Substitutions in a minibinder against a Nuc-deoxyri-tr2 domain-containing protein

The starting design is a 65-residue minibinder that lays its second and third helices against a Nuc-deoxyri-tr2 domain-containing protein from Dothideomycetes. Every structure and effect on binding described here is a computed estimate, plausible but unmeasured.

Target sequence: MDRACRPLSTTTANMSQQTSTSARAIIHKPPHKPDVESPSVILYGGMPTDPEKDWRADLSASLSDLPIAILDPTCDAWDSTWIEDISFQPFKDQVKWEMDHAGIADVIVFHFGGKTDQPITLLELGLYAHTGKAVVCCQEEFSKKGNVQIVCEKYEIAMCDTVEELKREVGERLVAKLPRK

Starting design: MLEEEIFRELREFEERGGHTISEVIAEFRRIQRRLDESGAELDDETWDRFQDRFLRMLRSREEAQ

Folding the sequences together gives this model.
């Protein structure tokens, strides 16, 4: 039973409203495995050190009126006691959730913060650069910006310098995938 | 006609400019709700033109600022 992370969506969220003109964005987090039938985006990247500079919250808010699924891999149950090893089931389940939902998502976001290392975000970019679903936001001071630039050039990945540009790129892709009506 | 009204309103929205990305998305959804409440359906070609106008606003730096 995956009790560690629960969606923050209200109990009034109705699955039939995913296709209605009143439907709004629904945020899904591990361990919940939704049946995603709407356009979707997964949000890879570092954790904010300043709550007022939370790029995931900022992007999610800008998309909130769209009838989309936001797949947010951040997990409230994560703590320093987790063993980052394949033998520790909660960690393994988290990583599997991330990979399974990258396969489902229509758009995969990679956000690289300034003065960060983010080895897992780099690994994820390497796994999914070929898919045609990637959008990268990379701050100027990211330690490996040059490598990210070259990968994005090779795979024709849109690369943004700011969260405002990221909102535009993601919003455009998701609106383009909405069903007619 | 409702279709004419919607495209007039869309033109007026575009001309005001200065919209955030959230505001562009909210206007797109407002018009969809109006169509749904009226029972009107746009044909596919007209729908694509409607959607394309919003995609252009999302791409425009002046309108998305």
């Amino acid at each position: 039973m995956d009790r560690a992370c629960r969606p923050l969506s209200t109990t009034t969220a109705n699955m039939s409203q995913q296709t209605s003109t009143s439907a709004r964005a629904i945020i899904h987090k591990p361990p919940h495995k939704p049946d995603v039938e709407s356009p979707s985006v997964i949000l890879y990247g570092g954790m904010p050190t300043d709550p007022e500079k939370d790029w995931r919250a900022d992007l999610s808010a800008s998309l909130s009126d769209l009838p989309i699924a936001i797949l947010d891999p951040t997990c409230d149950a994560w703590d320093s006691t987790w063993i980052e090893d394949i033998s520790f089931q909660p960690f393994k389940d988290q990583v599997k959730w991330e990979m399974d939902h990258a396969g489902i998502a229509d758009v995969i976001v990679f956000h690289f913060g300034g003065k960060t290392d983010q080895p897992i975000t780099l690994l994820e970019l390497g796994l999914y650069a070929h898919t045609g679903k990637a959008v990268v936001c990379c701050q100027e001071e990211f330690s490996k910006k040059g490598n990210v630039q070259i990968v994005c050039e090779k795979y024709e990945i849109a690369m943004c310098d700011t969260v405002e540009e990221l909102k535009r790129e993601v919003g455009e892709r998701l609106v383009a995938k909405l069903p007619r009506k | 006609m409702l279709e004419e009204e919607i495209f007039r309103e869309l033109r007026e929205f575009e001309e005001r400019g200065g919209h955030t990305i959230s505001e562009v998305i909210a206007e797109f959804r407002r018009i969809q709700r109006r169509l749904d409440e009226s029972g009107a359906e746009l044909d596919d070609e007209t729908w694509d033109r409607f959607q394309d106008r919003f995609l252009r606003m999302l791409r425009s730096r002046e309108e998305a600022q």

On the binder's second helix, I21 and I25 rest against target K167, R168, L63, D65 and L66, while R29 hydrogen-bonds to the backbone of the target's loops. The third helix runs along target E172, V175 and A176 and reaches the tail at R180. Each variant is made from and compared with the template, the best design so far, which is initially this one.

R59Y replaces a third-helix arginine that lies against target E172 and forms a salt bridge with it. The variant ranks far lower, and the template is unchanged. No reliable bound arrangement emerges, so the tyrosine's contacts are unknown. The loss of the positive charge facing E172 is a plausible cause.

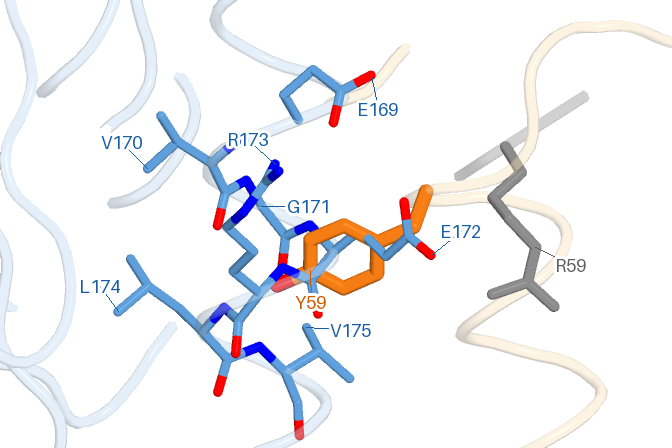
R59Y, laid onto the earlier design's pose near target E169 to V175, with the old side chain gray, the new one orange and target residues blue. In every panel, a dashed line is a polar contact in that particular model; the description keeps to bonds found in a majority of the models.

Q51K and L58I come together on the third helix, where Q51 hydrogen-bonds to the backbone of target V175 and L58 touches target E172 and V175. The pair comes out ahead in the prediction and becomes the template. K51 lies along target V175 and A176 and hydrogen-bonds to the backbone of A176 and L178. I58 keeps the leucine's partners and adds target R168, though binder F28 loses touch with V175. Lysine may suit the exposed carbonyls at the end of the target helix, and isoleucine may fit its flank better, but neither substitution is tested alone.

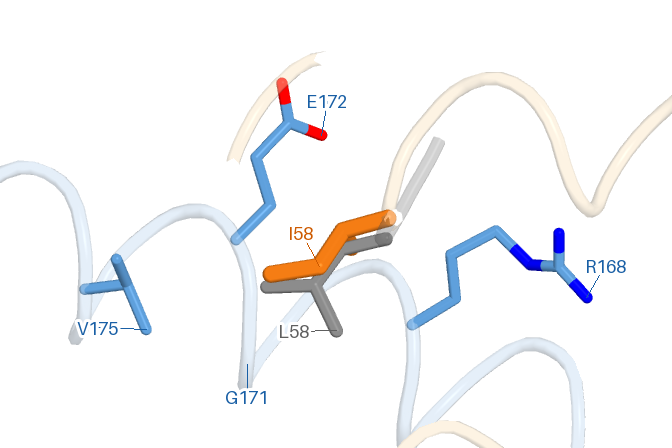
L58I beside target R168, G171, E172 and V175.

A64E alters a residue in the binder's terminal loop that has no lasting contact with the target. Predicted binding is about the same, so the template keeps A64. The glutamate finds no steady partner either, which probably explains why the added charge matters so little.

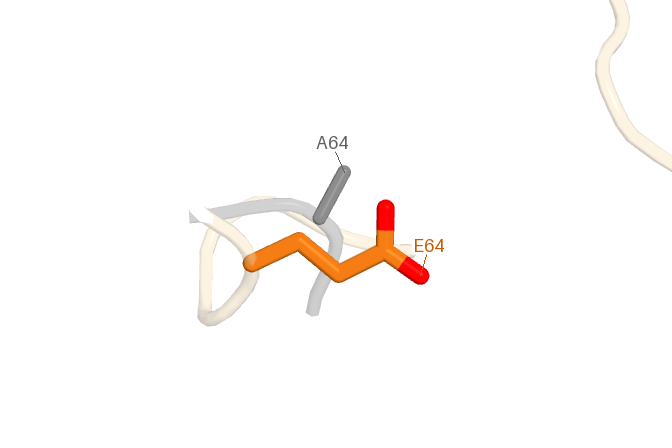
A64E, with no target residue near enough to be drawn.

I25R and R59E change the isoleucine resting on target L63, D65 and L66 and the arginine paired with target E172. This variant underperforms by a wide margin in silico and is dropped. The prediction cannot place it with confidence. A glutamate could repel E172, and a long, charged arginine could fit poorly beside the target's leucines; either or both may be responsible.

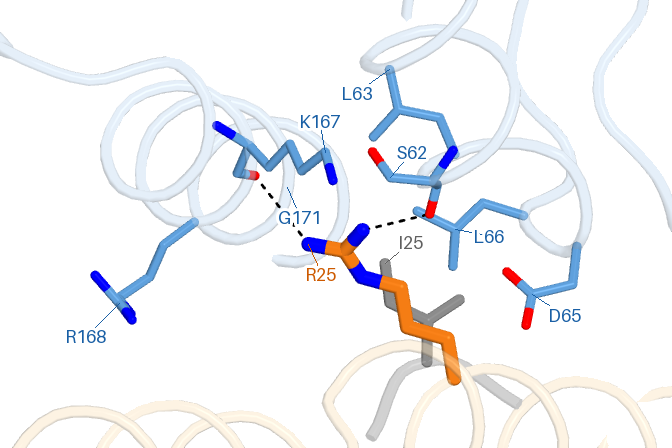
I25R near target S62, L63, D65, L66, K167, R168 and G171.

I21V shortens a second-helix side chain that touches target K167 and R168. The variant is predicted to bind more tightly, and V21 is carried forward. Valine touches the same residues, so the contacts do not explain the gain. Perhaps the smaller group sits more easily against the hydrocarbon stems of those long side chains.

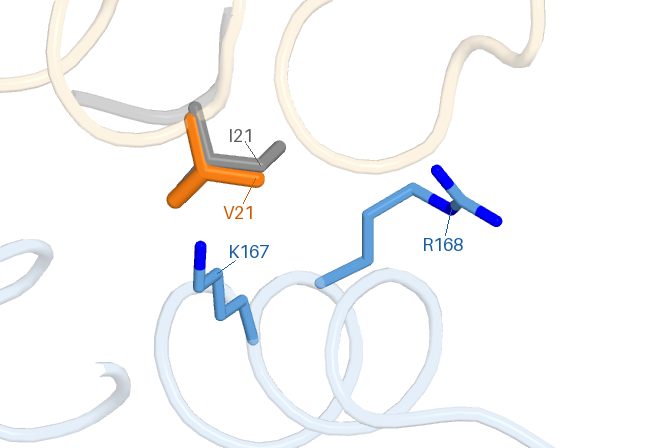
I21V against target K167 and R168.

A26G and I58Q replace an alanine that only grazes target D65 and an isoleucine now seated against target R168, G171, E172 and V175. Predicted binding is far weaker, and neither substitution is kept. G26 still grazes D65, but Q58 retains only E172, and binder K51 no longer leans on target A176. Target G171 has no side chain and likely leaves a hollow better filled by a hydrophobic group than by a polar amide. Glycine at binder position 26 may also destabilize its helix.

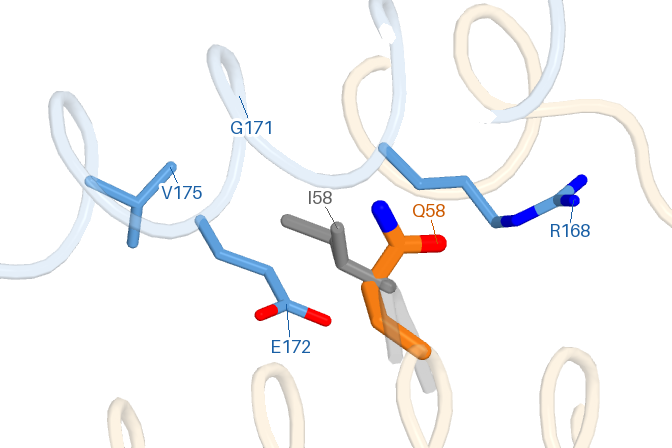
I58Q beside target R168, G171, E172 and V175.

I25N and L55D act on both contacting helices: I25 meets target L63, D65 and L66, while L55 covers target E172, V175 and A176. The pair falls far behind in the prediction and is discarded. There is no trustworthy placement to inspect. Polar groups are costly to bury against leucine and valine, and D55 could also repel E172, though the two effects cannot be separated.

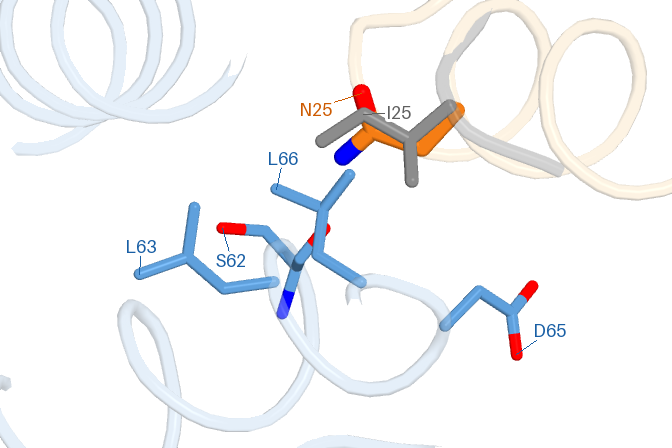
I25N, laid onto the earlier design's pose, with target S62, L63, D65 and L66.

R61A trims a binder loop arginine that lies against target R168, one positive charge close to another. The variant outperforms the template in silico and replaces it. A61 still touches R168 and now hydrogen-bonds to it through the backbone, while binder E63 gains contact with target E164. Removing the repulsion probably lets the loop settle against the target.

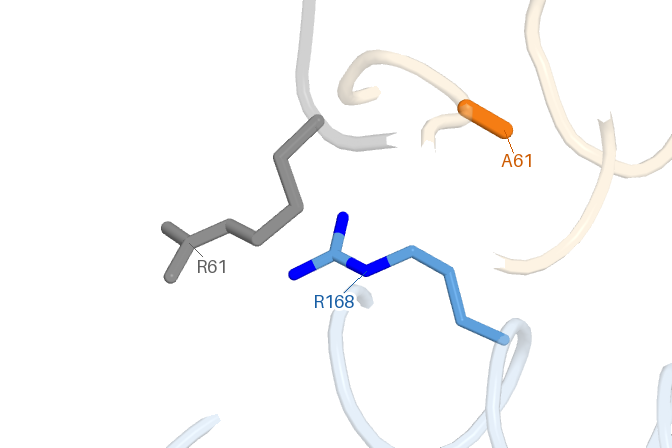
R61A beside target R168, with the old binder laid onto the new pose.

E63K reverses the charge of the binder residue touching target E164. It ranks lower, so E63 stays. The lysine also touches E164, without a salt bridge, and binder D44 gains a backbone hydrogen bond to target R180. These contacts leave the result unexplained, although the target's nearby K167 and R168 may disfavor another positive charge.

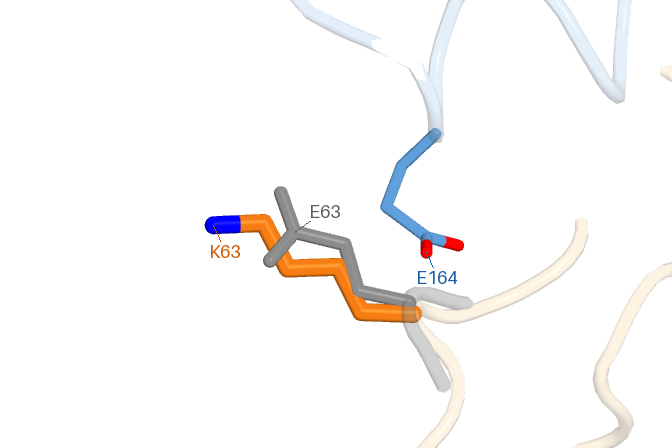
E63K next to target E164.

L55V and A64E change the leucine covering target E172, V175 and A176 and an alanine whose backbone now hydrogen-bonds to target E164. The variant comes out about level, and the template stands. V55 keeps the leucine's partners, and E64 keeps the backbone bond while adding a salt bridge to target K167, but it also approaches the like-charged target D58. Binder L42 and W47 gain contacts with the target's tail, whereas D48 loses its salt bridge to target R180 and K51 its packing against target V175. The gains and losses may cancel.

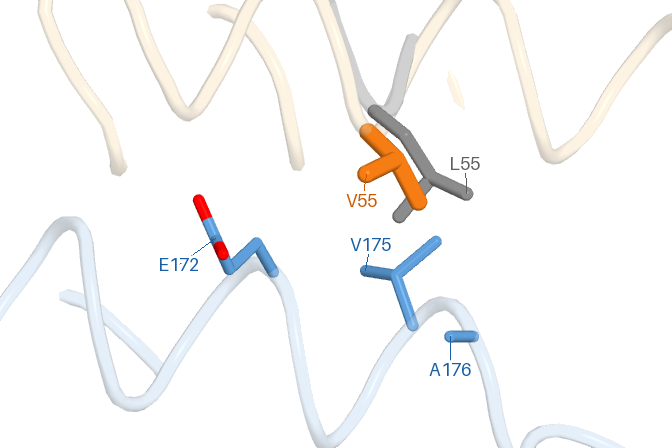
L55V over target E172, V175 and A176.

D43S removes a charge from the loop between the binder's second and third helices, at a position with no persistent target contact. The ranking is essentially unchanged, and the substitution is not adopted. Serine has no steady partner either, suggesting that this side chain contributes little to the interface.

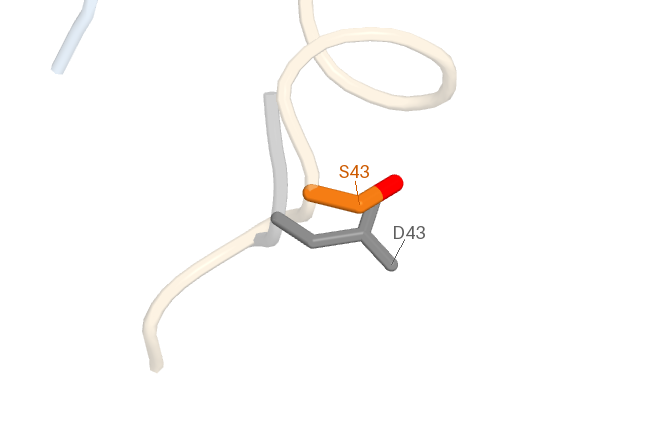
D43S, with no target residue close enough to show.

Q32L replaces a second-helix glutamine that just brushes target T21. The variant is predicted to bind far more weakly, so Q32 remains. The binder shifts, leaving L32 in faint contact with target K181. Binder S22 leaves target S62, and R29 loses its hydrogen bonds to the backbone of target A23 and D65 while nearing the positive target R24. Despite its slight contact, the glutamine may help set how the helix sits.

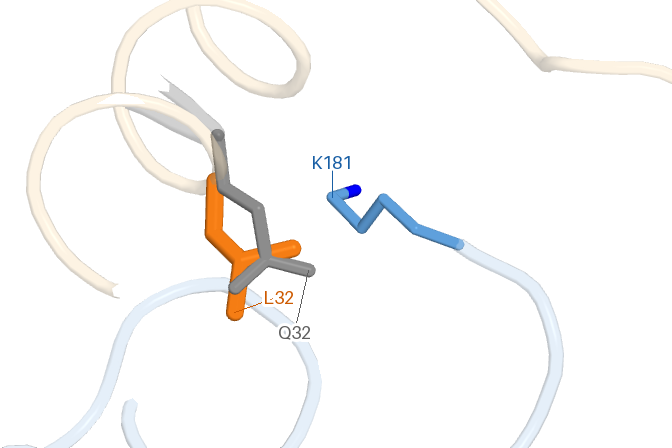
Q32L near target K181.

D44H changes an aspartate at the start of the third helix that rests against target R180. The variant comes out behind in the prediction and is set aside. Histidine also touches R180, and binder K51 gains a hydrogen bond to the backbone of target V175, so no lost contact accounts for the result. A negative charge may better suit both the nearby arginine and the beginning of a helix.

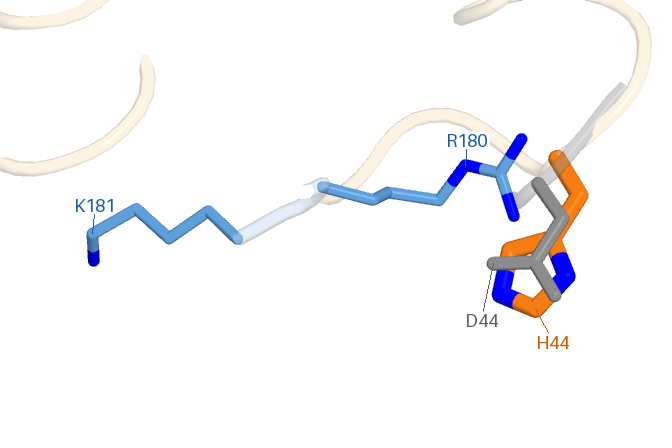
D44H beside target R180 and K181.

I25M and A61Q replace the isoleucine on target L63, D65 and L66 and the alanine held against target R168. The pair ranks far lower, leaving the template as it is. M25 keeps L66 but reaches toward target G171 and V175, and Q61 hardly meets R168. Binder F28 gains target L66, binder S22 loses target S62, and R29 gives up its bonds to the backbone of target A23 and D65 and moves against target R24. Methionine may displace the helix, or glutamine may loosen the loop.

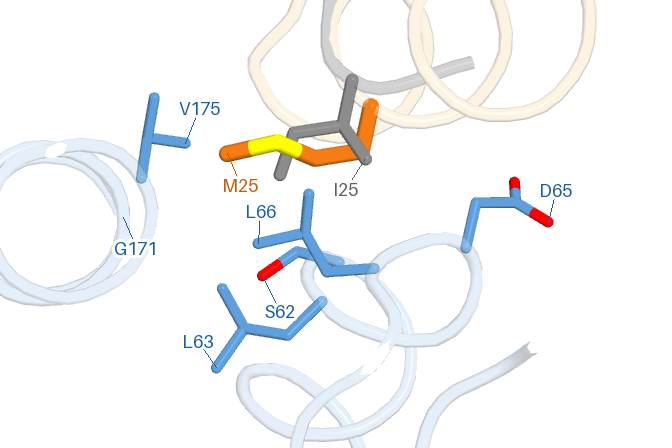
I25M among target S62, L63, D65, L66, G171 and V175.

I25A and L55V shrink the isoleucine on target L63, D65 and L66 and the leucine on target E172, V175 and A176. Predicted binding is stronger, and both enter the template. A25 keeps D65 and L66, V55 keeps V175 and A176, and binder F28 gains target L66 and P67. R29 leaves P67, again loses its bonds to the backbone of target A23 and D65, and again nears target R24, so those bonds appear dispensable. Smaller nonpolar side chains may let the helices settle closer. L55V made little difference alongside A64E, which hints at a role for I25A without isolating it.

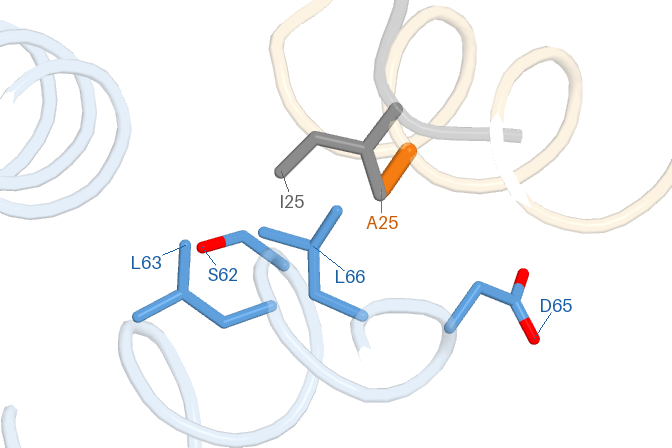
I25A beside target S62, L63, D65 and L66.

This variant is the best overall, carrying I21V, I25A, Q51K, L55V, L58I and R61A. It ranks far higher than the starting design, and its interface is predicted with confidence.

Final design: MLEEEIFRELREFEERGGHTVSEVAAEFRRIQRRLDESGAELDDETWDRFKDRFVRMIRSAEEAQ

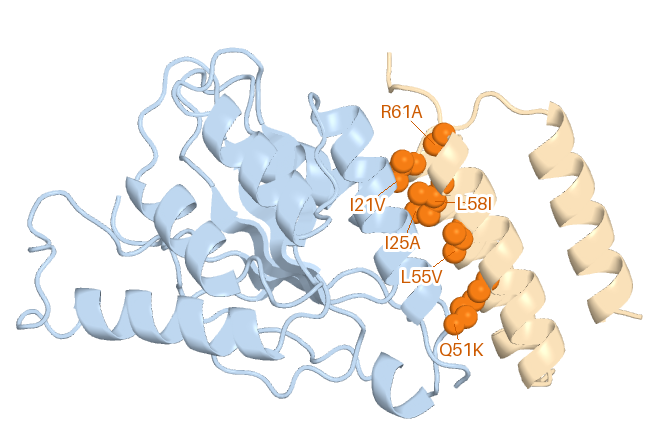
The whole final complex, with the target pale blue, the binder pale orange and side chains that differ from the start as orange spheres.

Against this target, the predictions favor a compact nonpolar face: binder V21 on target S62, K167 and R168, A25 and F28 around target L66, V55 on target V175 and A176, and I58 over target G171. Around that face they favor R59 paired with target E172, K51 and W47 hydrogen-bonding to the target backbone around L178, and a small, uncharged residue at binder position 61 beside target R168. They also prefer the binder's Q32 to leucine, D44 to histidine and E63 to lysine, while positions 43 and 64 tolerate the substitutions tried. They disfavor losing the positive charge at binder position 59 and, on the evidence of paired substitutions only, long or polar side chains at 25 and polar ones at 55 and 58.